User: The target is an ECF-family RNA polymerase sigma subunit.

Target sequence: MNDDLLIKGLKERREQAFTTLLARFRPRVVNTCFGFVRNEQDAEEVAQDVFLEVYQSIDKFNGQVPIHVWLYRLSMQKSIDFIRTKTRKKRWSGFKNFFIDNENTWQLPTDSDASSNMEQKELSELLATVISRLPERQQKAFILSRNEGLSNAEIGTILNTSESAVESLITRANKRLRELLYNYYHNRS

Starting binder: MKSDKGQHNYASVDIALQRLAKKSGSYSSEDRKELLKLRFEFYFAKIDNKNVSDVRKRVEEFKEKVS

A model of the two together, with the target as the first chain:
Amino acid sequence: MNDDLLIKGLKERREQAFTTLLARFRPRVVNTCFGFVRNEQDAEEVAQDVFLEVYQSIDKFNGQVPIHVWLYRLSMQKSIDFIRTKTRKKRWSGFKNFFIDNENTWQLPTDSDASSNMEQKELSELLATVISRLPERQQKAFILSRNEGLSNAEIGTILNTSESAVESLITRANKRLRELLYNYYHNRS
Amino acid sequence: MKSDKGQHNYASVDIALQRLAKKSGSYSSEDRKELLKLRFEFYFAKIDNKNVSDVRKRVEEFKEKVS
């Protein structure tokens, strides 16, 4: 089923069109979401929200970009919204507890269970921290570039920038990520 | 070039490694060291946009060994 027939079937709310959409794109949408949220269960939840948005908004899809470009844009948008909501809730909860007890509490929350698999947990936290510390456009470009089926020109369309700017963002992201990971690896070995 | 095979495998290998890392508290010290080495090899390959077929195969072998 080509994209034009798929879009028509989706706009007509045909069950076979939705089944085809999921079969073709669900694995790639989940993988893109995982690139951002770094948690398998959260990636599945965000991916579900992406396909719900497609179902609710397909009438507004005007075909100015290929449908897969629109899906990856939604995947990025929903993933970033999820991260911001999760981070805001976590930060506010911890911040509120801090102020409530500020007269008598000098302890920050600590990870007291890190003894048995500390190296694996440290690597997971390093990766999350390093990616989150990239400038936002470098982070987006890197994550999208590690997804199948996206060209740098298409990433440029998603990020509203040129293909050459995408190449520069990815190169800078790779250099920074490699430096931080290499330093960690050699300090541990 | 962003080959379909190499990019397709990044997320699936990453997820498999995360699942193993979550269980690694029950592994031997030697198996935890091996898993960490596999994870570094994977992430360097991902950053460099290199093929990860060999890493994926070694991850499956590791998974069978520790199951």
């Amino acid at each position: 089923m080509n994209d034009d027939l798929l879009i028509k079937g989706l706009k007509e709310r045909r069950e076979q069109a939705f089944t085809t959409l999921l079969a073709r794109f669900r694995p790639r949408v989940v993988n893109t979401c995982f690139g951002f949220v770094r948690n398998e269960q959260d990636a599945e939840e965000v991916a579900q929200d992406v396909f719900l948005e497609v179902y609710q908004s397909i009438d507004k899809f005007n075909g100015q970009v290929p449908i897969h470009v629109w899906l990856y844009r939604l995947s990025m948008q929903k993933s970033i919204d999820f991260i911001r909501t999760k981070t805001r809730k976590k930060r506010w909860s911890g911040f509120k507890n801090f102020f409530i007890d500020n007269e008598n509490t000098w302890q920050l929350p600590t990870d007291s269970d890190a003894s048995s698999n500390m190296e694996q947990k440290e690597l997971s936290e390093l990766l999350a921290t390093v990616i989150s510390r990239l400038p936002e456009r470098q982070q987006k470009a890197f994550i999208l570039s590690r997804n199948e089926g996206l060209s740098n020109a298409e990433i440029g369309t998603i990020l509203n920038t040129s293909e050459s700017a995408v190449e520069s963002l990815i190169t800078r992201a790779n250099k920074r990520l490699r430096e931080l990971l290499y330093n960690y690896y050699h300090n541990r070995s | 070039m962003k080959s379909d095979k190499g990019q397709h495998n990044y997320a699936s290998v990453d997820i498999a490694l995360q699942r193993l890392a979550k269980k690694s508290g029950s592994y031997s010290s030697e198996d935890r060291k091996e898993l960490l080495k596999l994870r570094f090899e994977f992430y360097f390959a991902k950053i460099d946009n290199k093929n990860v077929s060999d890493v994926r195969k070694r991850v499956e072998e590791f998974k069978e060994k520790v199951s």

Expert: All structures and binding effects here are model predictions, so experiments might show something different.

User: What does Lys2Gln + Arg19Tyr do to the binder?

Expert: It is predicted to diminish binding. Binder Lys2 has no steady contact, while Arg19 forms a salt bridge with target Glu40. Losing that charge pairing is a plausible cause, but the mutations come together and the variant cannot be placed reliably.

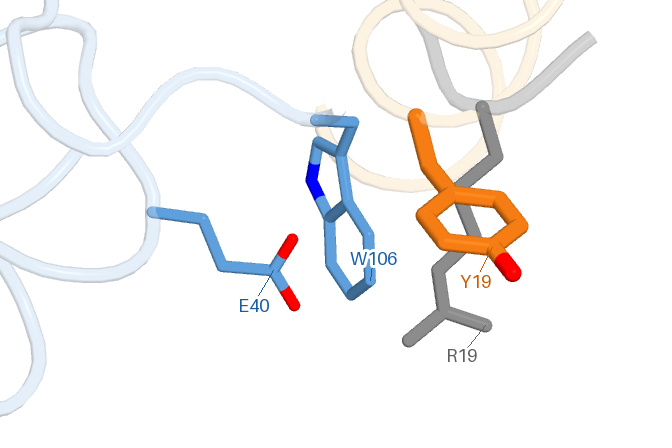
Arg19Tyr near target Glu40 and Trp106, with the old side chain gray, the new one orange and target residues blue. Only one of the repeated predictions is pictured each time, with dashes for its possible hydrogen bonds; the description keeps to bonds found in a majority of the models.

User: And Ser24Ile?

Expert: Predicted binding diminishes. Ser24, in the binder's first helix, only grazes target Asn117 and Gln120. Bulky, nonpolar isoleucine may suit these polar neighbors poorly, though its contacts are uncertain.

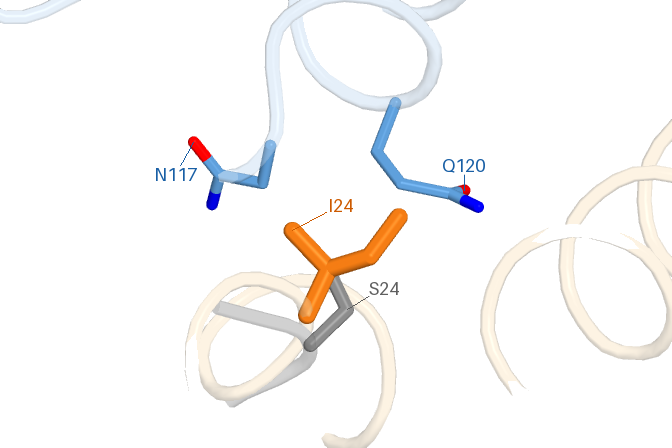
Ser24Ile overlaid on the reference pose, near target Asn117 and Gln120.

User: What about Tyr43Phe?

Expert: This mutation is predicted to boost binding, and the variant becomes the reference. In the binder's second helix, Tyr43 hydrogen-bonds to target Arg38 and rests against Leu127. Phenylalanine keeps only the leucine contact, suggesting that this site prefers a purely nonpolar ring.

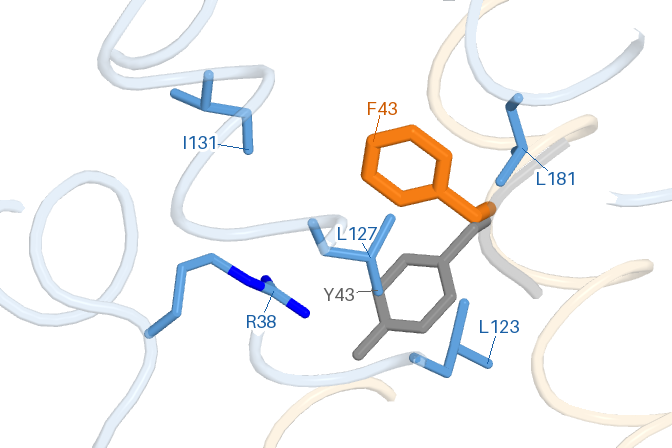
Tyr43Phe among target Arg38, Leu123, Leu127 and Leu181.

User: How does Arg32Gln + Leu35Tyr compare?

Expert: It is predicted to diminish binding sharply. In the reference, binder Arg32 hydrogen-bonds to the backbone of target Ser116, and both mutated positions touch target Gln120. No dependable bound arrangement emerges, leaving each mutation's role unclear.

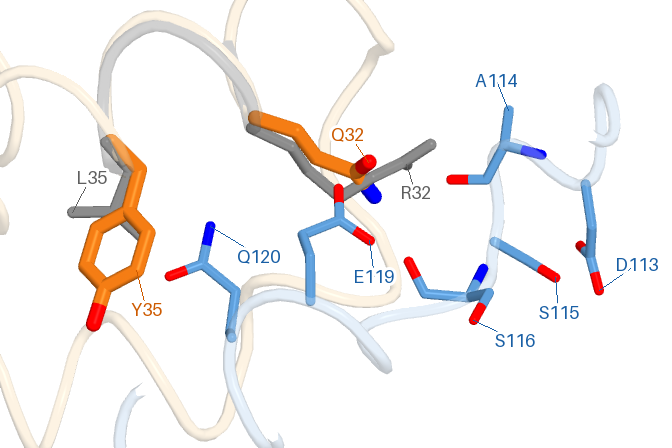
Arg32Gln + Leu35Tyr overlaid on the reference pose, near target Ser116, Glu119 and Gln120.

User: And Arg32Ala + Asp48Asn?

Expert: Predicted binding is again greatly diminished, with no reliable placement. Alanine cannot make the binder's side-chain hydrogen bond to target Ser116, and neutral asparagine cannot replace Asp48's salt bridge to target Arg178. Either loss could matter.

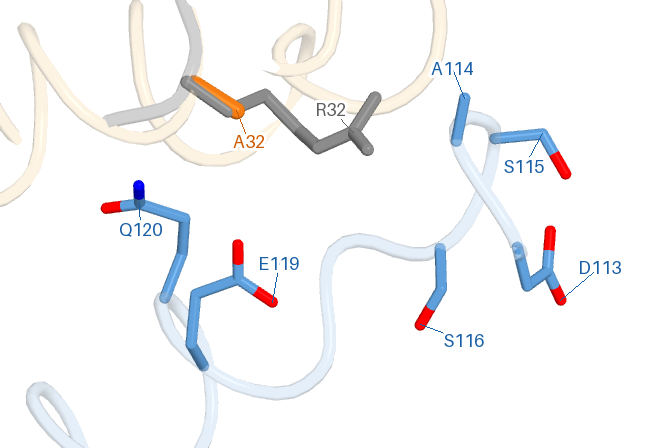
Arg32Ala overlaid on the reference pose, near target Ser116 and Gln120.

User: What happens with Phe44Glu + Lys46Met?

Expert: The pair is predicted to boost binding and is carried forward. Binder Phe44 lies against target Leu181 and Tyr182, whereas glutamate only brushes Leu181. Binder Met46 loses lysine's hydrogen bond to target Asn147 but keeps its contacts with Phe142 and Arg146. It also removes a positive charge beside target Arg38. That relief may outweigh the lost contacts, although neither mutation appears alone.

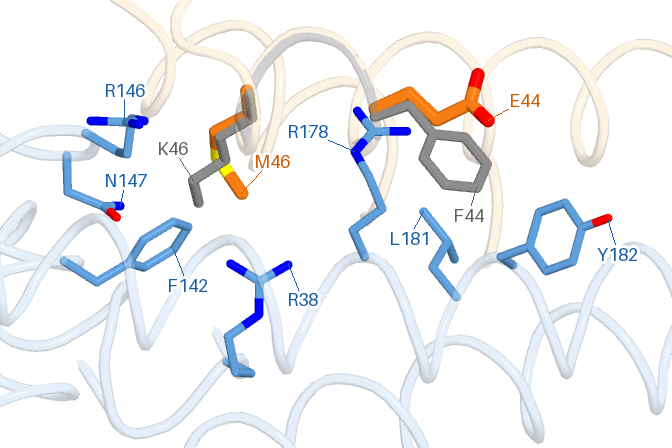
Phe44Glu + Lys46Met near target Arg38, Phe142, Arg146 and Leu181.

User: What about Gln7Pro + Leu36Ile + Arg39Met + Phe40Val?

Expert: Together they boost predicted binding, giving a new reference. Binder Pro7 skims target Gly149. Binder Ile36 and Met39 retain contact with target Leu123, though arginine's hydrogen bonds to Gln120 and Ser124 disappear. Binder Val40 keeps only target Tyr185 from phenylalanine's broader patch. The binder shifts, bringing its Ala21 against target Leu123 and Ser124. Smaller side chains may permit a better fit, but no single mutation can take the credit.

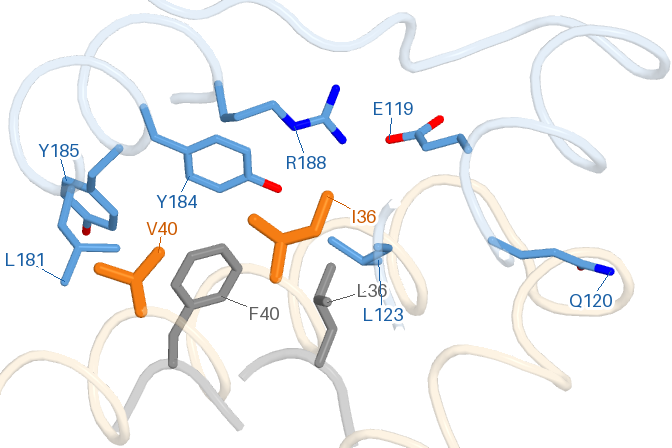
Leu36Ile + Phe40Val near target Leu123, Leu181 and Tyr185.

User: And Lys5Asp + Arg32Lys + Val40Leu + Met46Phe?

Expert: This variant is predicted to diminish binding greatly. Binder Asp5 loses lysine's faint contacts, while the other new side chains add some: Lys32 with target Gln120, Leu40 with target Tyr184, and Phe46 with target Leu127 and Asn147. However, the binder moves, and its Ala21 and Lys22 lose their packing. Extra bulk on the second helix may displace the first.

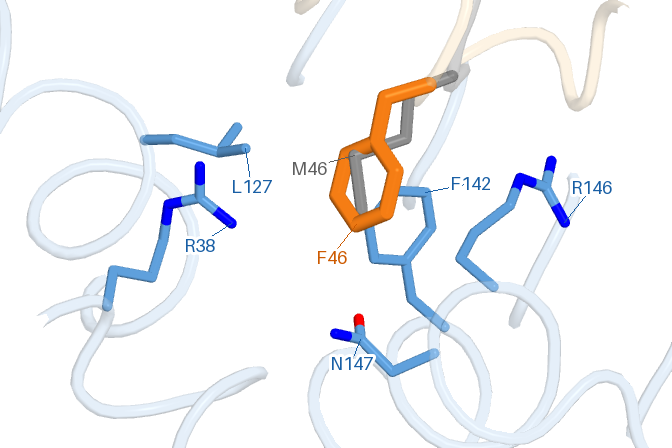
Met46Phe among target Leu127, Phe142, Arg146 and Asn147.

User: What does Ile47His do?

Expert: On its own, it is predicted to diminish binding severely. Binder Ile47 nestles against target Asn174, Leu177 and Arg178, with its backbone hydrogen-bonded to Arg146. A flat, polar histidine probably fits that space poorly, though the variant's bound structure is uncertain.

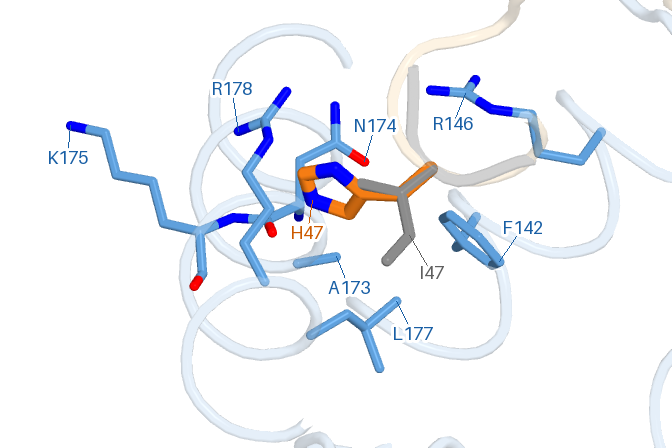
Ile47His overlaid on the reference pose, near target Asn174, Leu177 and Arg178.

User: How does Lys5Tyr + Phe43Arg fare?

Expert: Binding is expected to diminish. Binder Tyr5 turns glancing contacts into packing around target Pro27 and Asn31. Binder Phe43, however, sits against target Leu126, Leu127 and Leu181. Arginine keeps the Leu181 contact and hydrogen-bonds to Leu127's backbone, but puts a positive charge in this greasy patch near target Arg38, which is the likelier cost.

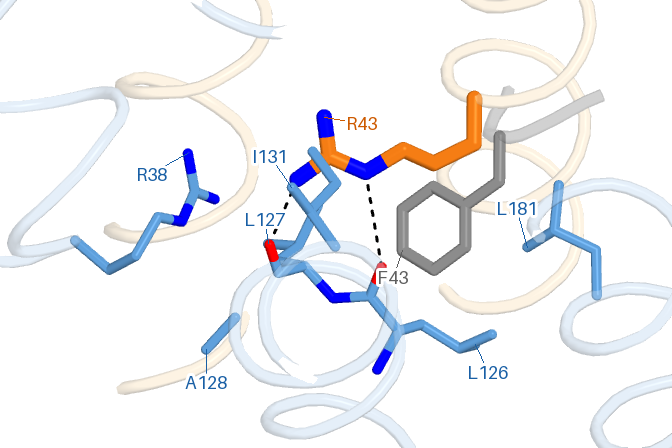
Phe43Arg near target Arg38, Leu126, Leu127 and Leu181.

User: And Val40Leu + Asn49Glu?

Expert: These mutations are predicted to diminish binding. Binder Leu40 still touches target Tyr185, and Glu49, in a binder loop, adds a salt bridge to its existing contact with target Arg146. Meanwhile, binder Ala11 and Lys22 lose contact with target Phe34 and Ser124, respectively, which may offset the new charge pair.

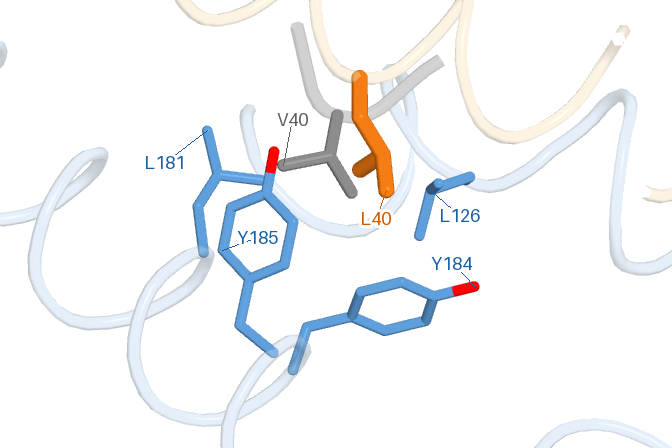
Val40Leu near target Leu181, Tyr184 and Tyr185.

User: What about Ala21Asp + Ser24Lys + Val40Gln + Asn49Glu?

Expert: Predicted binding diminishes steeply. Binder Asp21 trades alanine's packing against target Leu123 and Ser124 for a hydrogen bond to Ser124. Binder Lys24 meets target Gln120, Gln40 stays on target Tyr185, and Glu49 again pairs with target Arg146. The pose changes, and binder Phe43 exchanges target Leu181 for Leu123. The polar gains may be poor compensation for disturbed nonpolar packing.

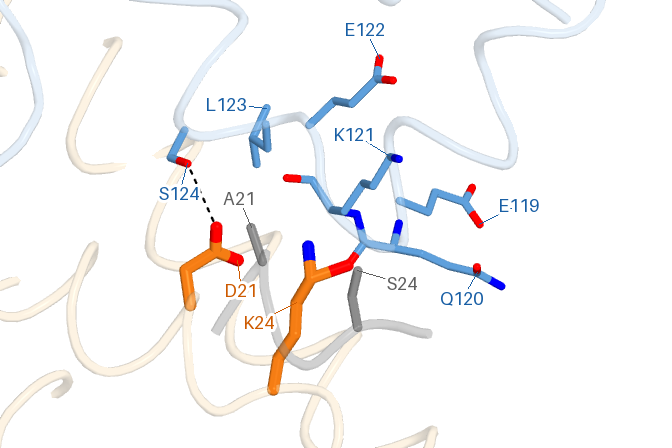
Ala21Asp + Ser24Lys near target Gln120, Leu123 and Ser124.

User: And Lys5Asp + Gly6Asp + Lys22Asp + Met46Ile?

Expert: The combination is predicted to diminish binding strongly. Binder positions 5 and 6 lose their light contacts around target Glu148, perhaps through charge repulsion. Binder Asp22 replaces packing against target Ser124 with hydrogen bonds to it and Gln120, while binder Ile46 keeps methionine's partners. These contacts do not readily explain so large a drop.

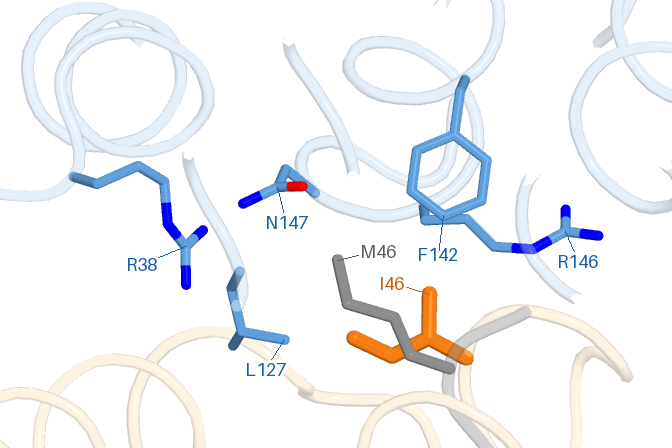
Met46Ile near target Phe142, Arg146 and Asn147.

User: What follows from Ile15Lys + Ile47Asn?

Expert: Greatly diminished binding is predicted, without a trustworthy pose. Binder Ile15 rests on target Phe34 and Glu40, and binder Ile47 fills the site by target Leu177. Both become polar, so lost hydrophobic packing is a reasonable explanation.

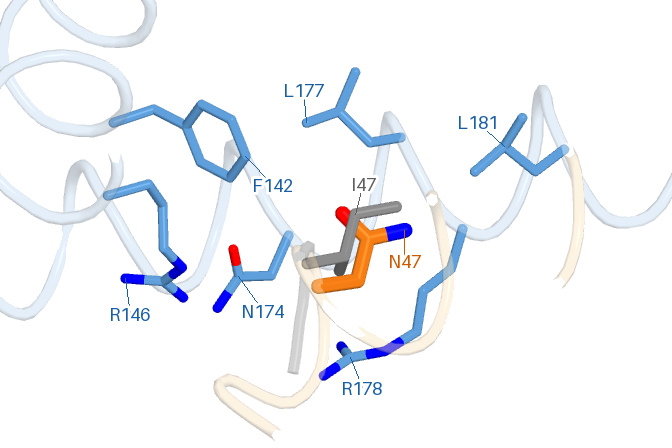
Ile47Asn overlaid on the reference pose, near target Asn174, Leu177 and Arg178.

User: And Ile47Met?

Expert: It is predicted to diminish binding. Methionine keeps isoleucine's packing partners and reaches target Phe142, while its backbone hydrogen bond switches from target Arg146 to Asn174. The penalty is smaller than with histidine, suggesting that nonpolar character helps but isoleucine's branched shape also matters.

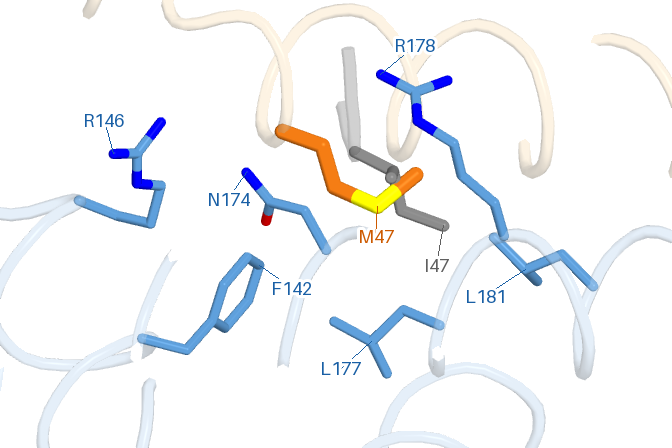
Ile47Met among target Phe142, Arg146, Asn174 and Leu177.

User: Which design comes out best overall?

Expert: The reference carrying Gln7Pro + Leu36Ile + Arg39Met + Phe40Val + Tyr43Phe + Phe44Glu + Lys46Met, which together are predicted to boost binding greatly over the start.

Final binder: MKSDKGPHNYASVDIALQRLAKKSGSYSSEDRKELIKLMVEFFEAMIDNKNVSDVRKRVEEFKEKVS

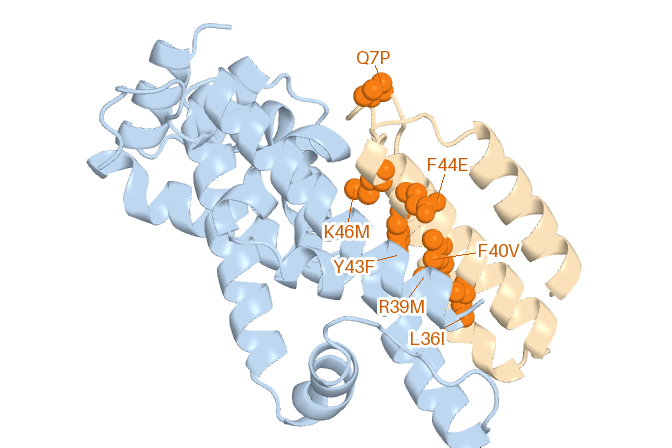
The final complex, with the target pale blue, the binder pale orange and side chains that differ from the start as orange spheres.

User: What does this target want from a binder?

Expert: The predictions favor a nonpolar face on the binder's second helix: Phe43 on target Leu126, Leu127 and Leu181, branched Ile47 by target Leu177, and uncharged Met46 against target Phe142 and Arg146. Ile36 and Met39 cover target Leu123, and small Val40 meets target Tyr185, though these are supported only as a group.

On the binder's first helix, the favored design sets Ala11 and Ile15 against target Phe34, and compact Ala21 against target Leu123. Salt bridges join binder Asp14, Arg19 and Asp48 to target Arg38, Glu40 and Arg178, respectively.

The predictions disfavor positive charge near target Arg38 and polar replacements for binder Ile47. More tentatively, they argue against removing those salt bridges, enlarging binder Val40, or adding contacts at the expense of existing packing.